# Redesigning a minibinder against the DNA mismatch endonuclease Vsr

Target, Vsr from Prevotellaceae: MSDRLTIEQRHNNMAAIRGRDTKPEILVRKFLWSRGFRYRLNHPRLPGKPDIVLRKYRTCILVNGCFWHGHEGCKYYVVPKSNTGFWMEKIRRNRERDHEVLHRLAEMGWHTIVIWECELKPAVRENTLESLAFTLNHIFLEDHHIRRYELPEEKPAMVAEPDPRHRD

Starting binder, 80 residues: MDEKEEIIKLLKKLAKKYLKKAKSEEERKYYVFRFERAIYDVLQSDDYSIRVPNPGGNGFIRVFFPSPESAIRFLKSLLK

The predicted pose of the binder on its target:
């Protein structure tokens, strides 16, 4: 047992050391808190046990890894050449489970927002998080039938195209 | 009335709004791609998972709505 550290375990340990304070979920939580959103971290009665639950907005947030959840069209979703059939089936079942969770949450009256980890990369992170904040506010206002001209006028920030920073 | 048809109608209206505001050919291509994907998802899905634009930016975010009515209300709010 103690000498079963695999190459993956050593790699994961190094990644955890380097990224310990910047996990994608933590980035989302810190942003939300800084903008005055309040949430719960542990809501075990909800399907899929979402880590971020905003009761005021009747909204759950899921932060999905692009490989494990099969983010179609994403460059971070690359199925390994070795044991390809196993990985394809594993990811297919994960996506089916994800869809079941989303349907169960919807049946309970929840909005669910899925954020992919690739959407939290530095080049696009700000746009993703601002979109989340605007979406949550829209959900709340529409659920309470608040008239829209009571919202602050939008003032678009400089828009970073998703790809310009990857050219380097 | 088919709720999917209403959602697609709203997405097309939003696409026109965003394309009218586009300031470059790259921005136009981005919105064309994103709204076509959003409409395709509605056509191919049996749920109300919709990519919605951020009114204050160029981002899109995927929302799984609890009902077609909530999706329609949300999309209408983006047209105002």
């Amino acid at each position: 047992m103690s000498d079963r550290l695999t190459i993956e375990q050593r790699h994961n340990n190094m990644a955890a050391i380097r990224g310990r304070d910047t996990k994608p979920e933590i980035l989302v939580r810190k942003f939300l808190w800084s903008r005055g959103f309040r949430y719960r971290l542990n809501h075990p009665r909800l399907p899929g046990k979402p880590d971020i639950v905003l009761r005021k907005y009747r909204t759950c947030i899921l932060v999905n890894g692009c490989f494990w959840h099969g983010h179609e069209g994403c460059k971070y979703y690359v199925v390994p050449k070795s044991n390809t059939g196993f990985w394809m089936e594993k990811i297919r079942r994960n996506r089916e489970r994800d869809h079941e969770v989303l349907h169960r949450l919807a049946e309970m009256g929840w909005h669910t927002i899925v954020i992919w980890e690739c959407e939290l990369k530095p080049a696009v992170r700000e746009n993703t998080l601002e979109s989340l904040a605007f979406t949550l506010n829209h959900i709340f206002l529409e659920d309470h039938h608040i008239r829209r001209y009571e919202l602050p006028e939008e003032k678009p920030a400089m828009v970073a195209e998703p790809d310009p920073r990857h050219r380097d | 009335m088919d709720e999917k048809e209403e959602i697609i109608k709203l997405l097309k209206k939003l696409a026109k709004k965003y394309l009218k505001k586009a300031k470059s050919e790259e921005e136009r291509k981005y919105y064309v791609f994103r709204f076509e994907r959003a409409i395709y998802d509605v056509l191919q899905s049996d749920d109300y998972s919709i990519r919605v634009p951020n009114p204050g930016g160029n981002g899109f975010i995927r929302v799984f709505f609890p009902s077609p009515e909530s999706a329609i209300r949300f999309l209408k709010s983006l047209l105002k």

The site spans a target strand around H111 to V114 and nearby helices bearing L102, A106 and S131 to E142. All structures and binding outcomes here are computed predictions, not experimental measurements. Each mutant is compared with the parent, the best design so far.

## 1. I61->F

Q: In the binder's second strand, I61 rests against target I113, L132 and T135. Does I61->F undermine that fit?

A: Yes, predicted binding weakens. F61 adds target T128 and S131, but binder P66 loses target A106. The ring may be too bulky to seat comfortably.

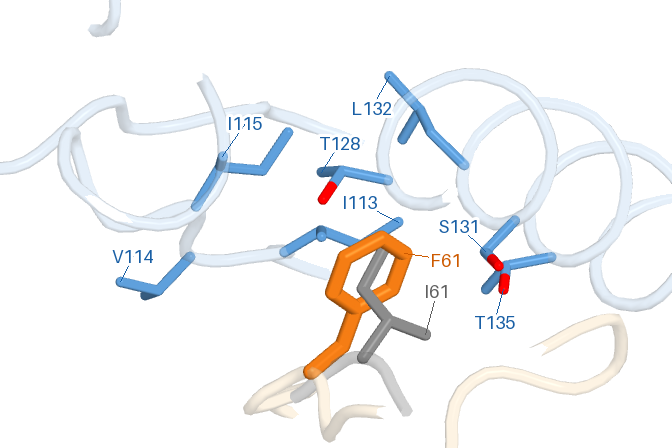
I61->F near target I113, L132 and T135, with the old side chain gray, the new one orange and target residues blue. Only one of the repeated predictions is pictured each time, with dashes for its possible hydrogen bonds; a bond that most other predictions lack is treated as absent in the text.

## 2. V63->M + L78->V

Q: Binder V63, in the second strand, touches target H111, and L78, in the third helix, touches H138. Would V63->M + L78->V make a stronger or weaker candidate?

A: Neither; predicted binding seems equivalent. M63 extends to target I113, T135 and I139, and V78 adds F134, so broader contact need not help.

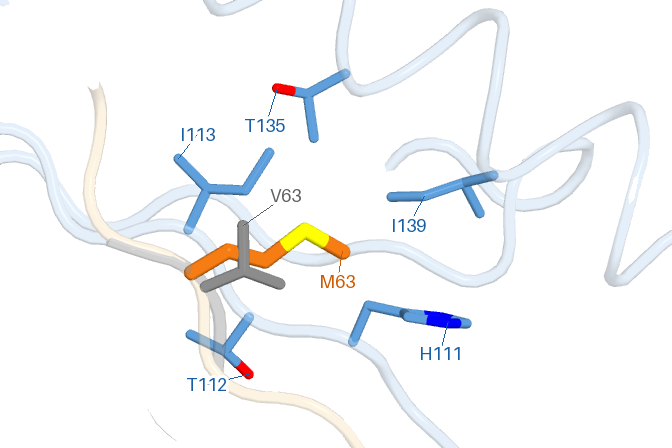
V63->M near target H111, I113, T135 and I139.

## 3. V63->A + F74->I

Q: Binder V63 meets target H111, while F74, in the third helix, lies against T135, H138 and I139. If built, would V63->A + F74->I beat the parent?

A: Probably not; it is predicted to fall short. A63 only grazes the target, and I74 trades target T135 for E142. Either smaller side chain could leave the interface underfilled.

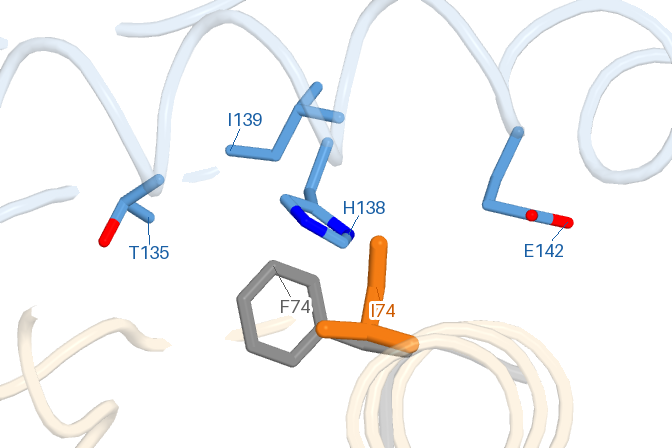
F74->I near target T135, H138, I139 and E142.

## 4. E26->D + F74->G

Q: Binder E26, in the second helix, has no lasting target contact, while F74 covers target T135, H138 and I139. Does E26->D + F74->G disrupt association?

A: Yes, modelled binding declines and the pose moves. D26 stays unengaged, and G74 merely brushes target E142. Losing the ring is the likelier cause, though it is not tested alone.

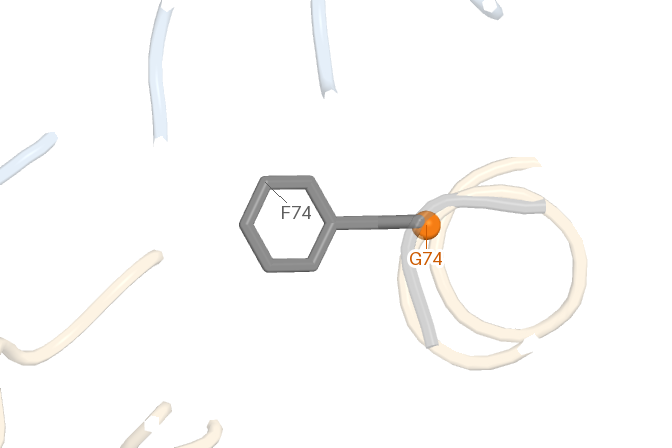
F74->G, with the old binder laid onto the new pose and no target residue close enough to draw.

## 5. E26->N

Q: Binder E26 has no steady partner on the target. Should I expect E26->N to boost binding?

A: No, expect essentially no change. N26 finds no partner either, suggesting that this charge matters little.

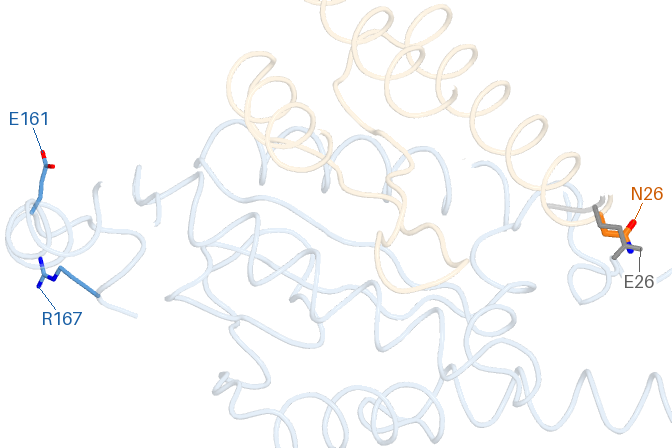
E26->N with target E161 and R167.

## 6. L78->I + K80->Q

Q: Binder L78 touches target H138, and the terminal K80 makes no lasting contact. Does L78->I + K80->Q undermine what the parent does well?

A: No, predicted binding improves greatly, and this mutant becomes the parent. I78 contacts target F134 and H138, Q80 remains free, and binder R73 loses its salt bridge to target D143. Isoleucine may fit the two rings well, but V78 reached both in a mutant that gained nothing. The contacts do not explain so large a gain, and neither swap can claim it alone.

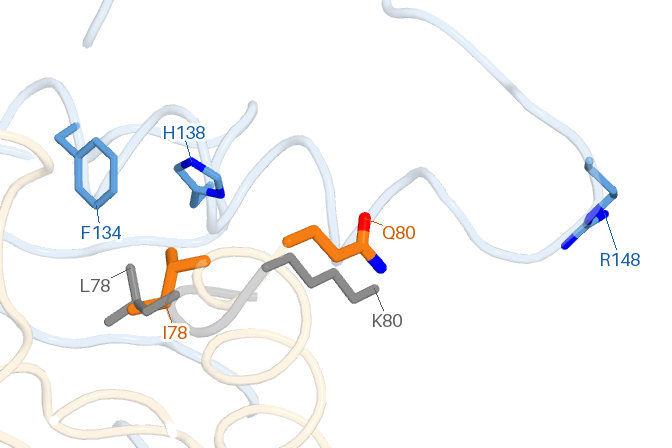
L78->I + K80->Q with target F134, H138 and R148.

## 7. N54->Q + I61->E

Q: Binder loop residue N54 hydrogen-bonds to target S131, and I61 now touches I113, S131 and L132. Would N54->Q + I61->E be stronger or weaker?

A: Much weaker, by prediction. Q54 touches target S131 without the hydrogen bond, and binder N58 loses its bond to target N127. E61 bonds to target S131 and T135, but placing a charge against nonpolar I113 may cost more than those bonds repay.

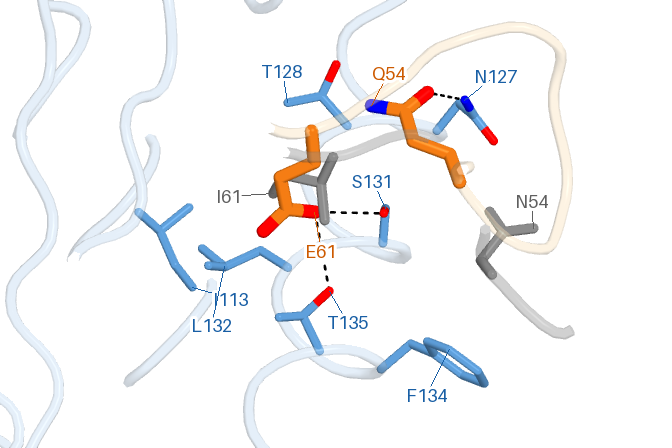
N54->Q + I61->E near target I113, N127, S131 and T135.

## 8. I50->L + R62->Q

Q: Binder I50, in the first strand, has no steady target contact, and R62, in the second, skims target T112 to V114. Would I50->L + R62->Q outperform the parent?

A: Probably not; they are predicted to be even. L50 stays out of the interface. Q62 gains a backbone hydrogen bond to target V114, with no evident benefit.

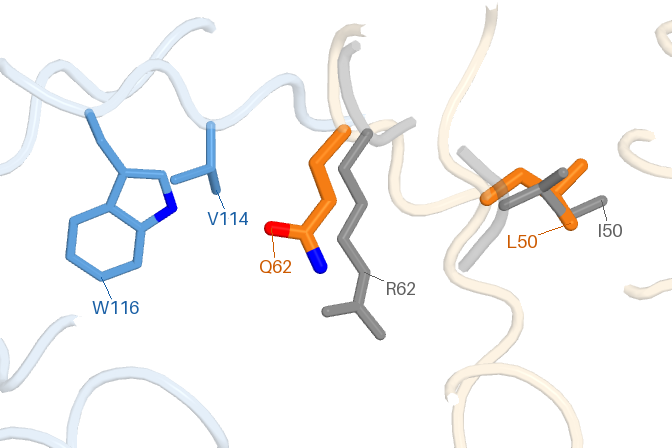
I50->L + R62->Q with target V114 and W116.

## 9. N54->K

Q: Binder N54 touches and hydrogen-bonds to target S131. Does N54->K disrupt association?

A: No, the model favors it, and this mutant becomes the parent. K54 forms a salt bridge with target E119, hydrogen-bonds to T128 and lies along N127 and S131. The binder's bond to target N127 passes from N58 to the G57 backbone, and binder I61 loses target S131 and L132. Lysine's reach and positive charge probably suit the acidic partner.

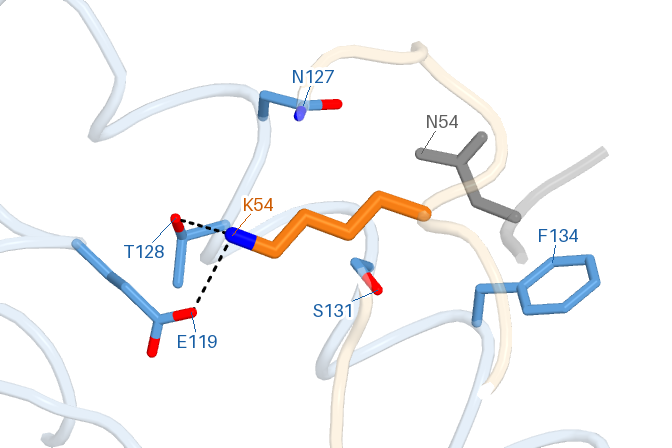
N54->K near target E119, N127, T128 and S131.

## 10. F64->T

Q: In the second strand, binder F64 contacts target L102, T112 and V114 and shares a backbone hydrogen bond with T112. Should I expect a boost from F64->T?

A: No, expect about the same binding. T64 loses the packing but keeps the bond. Threonine suits strands, and backbone pairing may matter more here than the ring.

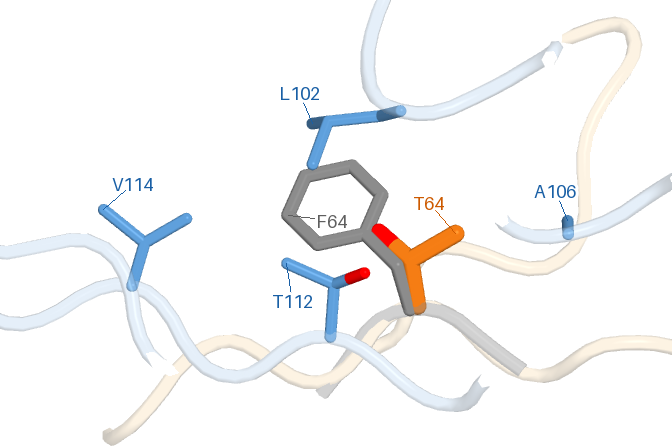
F64->T near target L102, T112 and V114.

## 11. R62->W + R73->H

Q: Binder R62 skims the target strand, while R73, in the third helix, now touches target I146 and forms a salt bridge with E142. Does R62->W + R73->H undermine the parent?

A: Yes, computed binding falls. W62 rests on target V114 and bonds to its backbone, while H73 keeps only I146. Shorter, mostly neutral histidine may serve target E142 poorly, though tryptophan's bulk could also be responsible.

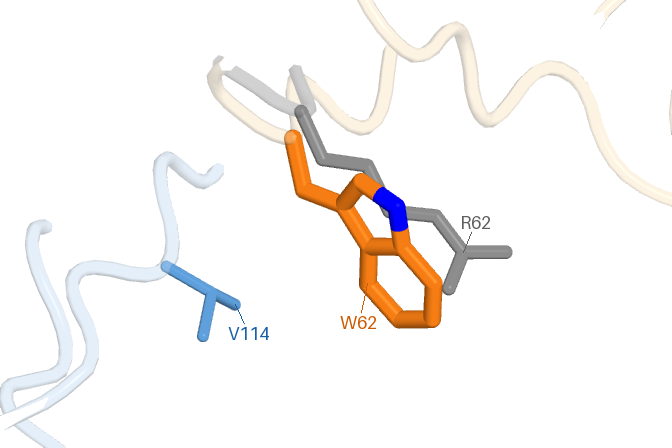
R62->W beside target V114.

## 12. I61->K + P66->D

Q: Binder I61 touches target I113, and P66, in the loop after the second strand, nestles against A106, G109, W110 and H111. Would I61->K + P66->D be stronger or weaker?

A: Far weaker, it seems: the model cannot place the binder reliably, so new contacts are unknown. Both swaps put charge on largely nonpolar patches, and either could be to blame.

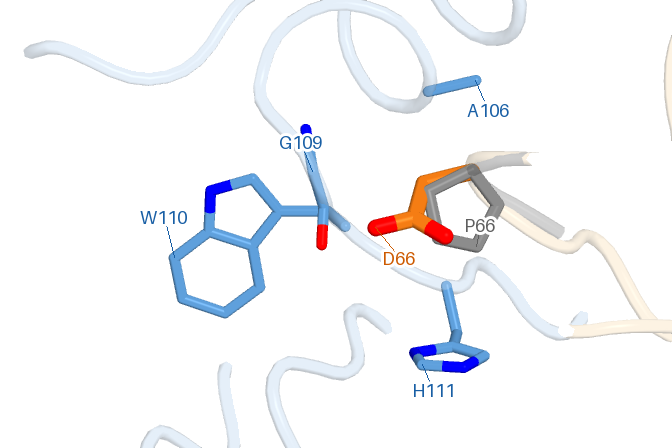
P66->D laid onto the parent's pose, near target A106, G109, W110 and H111.

## 13. K21->R + P55->V

Q: Binder K21, in the first helix, has no steady contact, and loop residue P55 touches target S131 and F134. If built, would K21->R + P55->V beat the parent?

A: Most likely, yes; predicted binding improves, making this the parent. R21 stays unengaged. V55 adds target E130 and a backbone hydrogen bond to S131, while binder G56 gains one to target N127. Replacing proline frees a backbone NH and may let the loop settle, although the swaps are not tested separately.

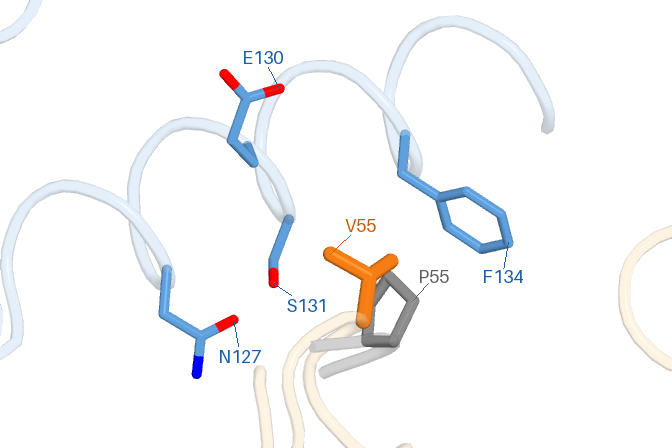
P55->V near target N127, E130, S131 and F134.

## 14. G56->N + I61->M

Q: Binder loop residue G56 bonds through its backbone to target N127, and I61 touches I113 and S131. Does G56->N + I61->M disrupt association?

A: No, predicted binding holds, although the pose shifts. N56 keeps the backbone bond, and M61 adds target L132. Flexible, uncharged methionine seems an acceptable stand-in for isoleucine.

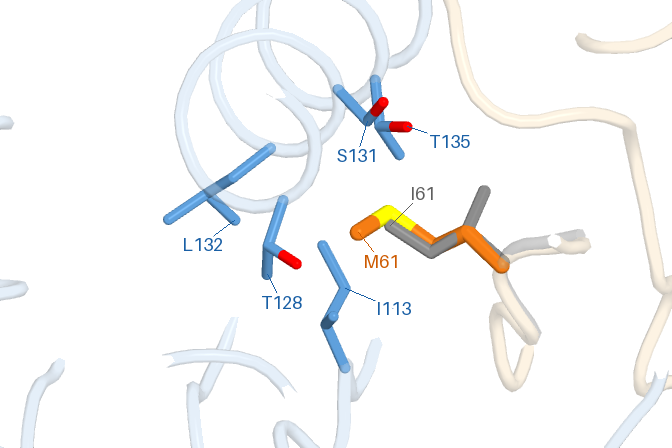
I61->M near target I113, S131 and L132, with the old binder laid onto the new pose.

## 15. D47->P + F64->T

Q: Binder loop residue D47 grazes target H99, and F64 contacts L102, T112 and V114. Should I expect D47->P + F64->T to boost binding?

A: No, expect little change. P47 meets target L102, H103 and A106, while T64 retains L102 and the backbone bond to T112. Packing on this target helix again seems to matter little.

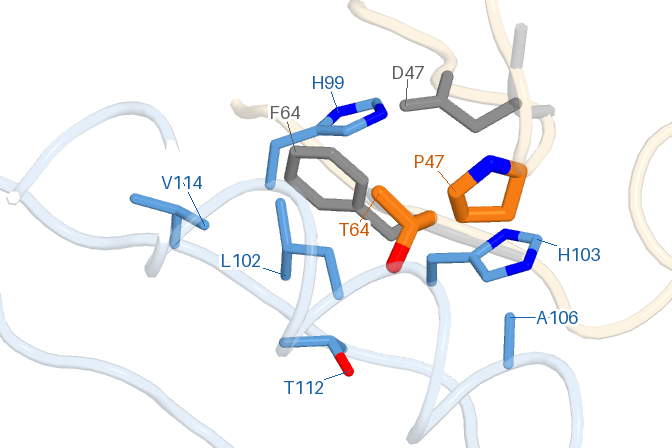
D47->P + F64->T near target L102, H103, A106 and T112.

## The final design

Mutant 13 is the best overall, carrying K21->R + N54->K + P55->V + L78->I + K80->Q. It has a confidently modelled interface and is predicted to bind far better than the start.

Final sequence: MDEKEEIIKLLKKLAKKYLKRAKSEEERKYYVFRFERAIYDVLQSDDYSIRVPKVGGNGFIRVFFPSPESAIRFLKSILQ

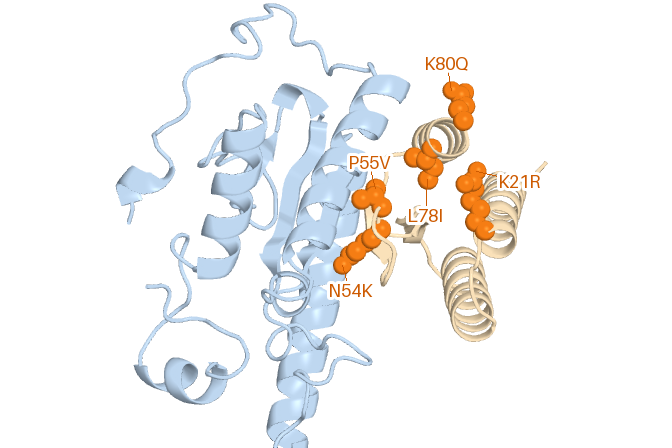
The final complex, with the target pale blue, the binder pale orange and side chains that differ from the start as orange spheres.

## What this target wants

The predictions favor a binder loop with lysine at 54 reaching target E119 and T128, and backbone bonds from 55 to 57 meeting target S131 and N127. Valine at 55 belongs to a favored pair of swaps.

Along the strand, they favor a medium-sized nonpolar residue at binder 61, against target I113. Binder 63 accepts valine or methionine, and 64 keeps its backbone bond to target T112 with phenylalanine or threonine. Proline at 66 suits the patch around target W110.

In the binder's third helix, they favor keeping F74 against target T135, H138 and I139, with I78 against F134 and H138, and R73 and S77 beside E142.

Avoid a ring at binder 61. Charges at 61 or 66, smaller residues at 74, A63, W62 and H73 also appear in mutants predicted to bind worse, though always alongside another swap. Extra contacts alone do not reliably improve predicted binding.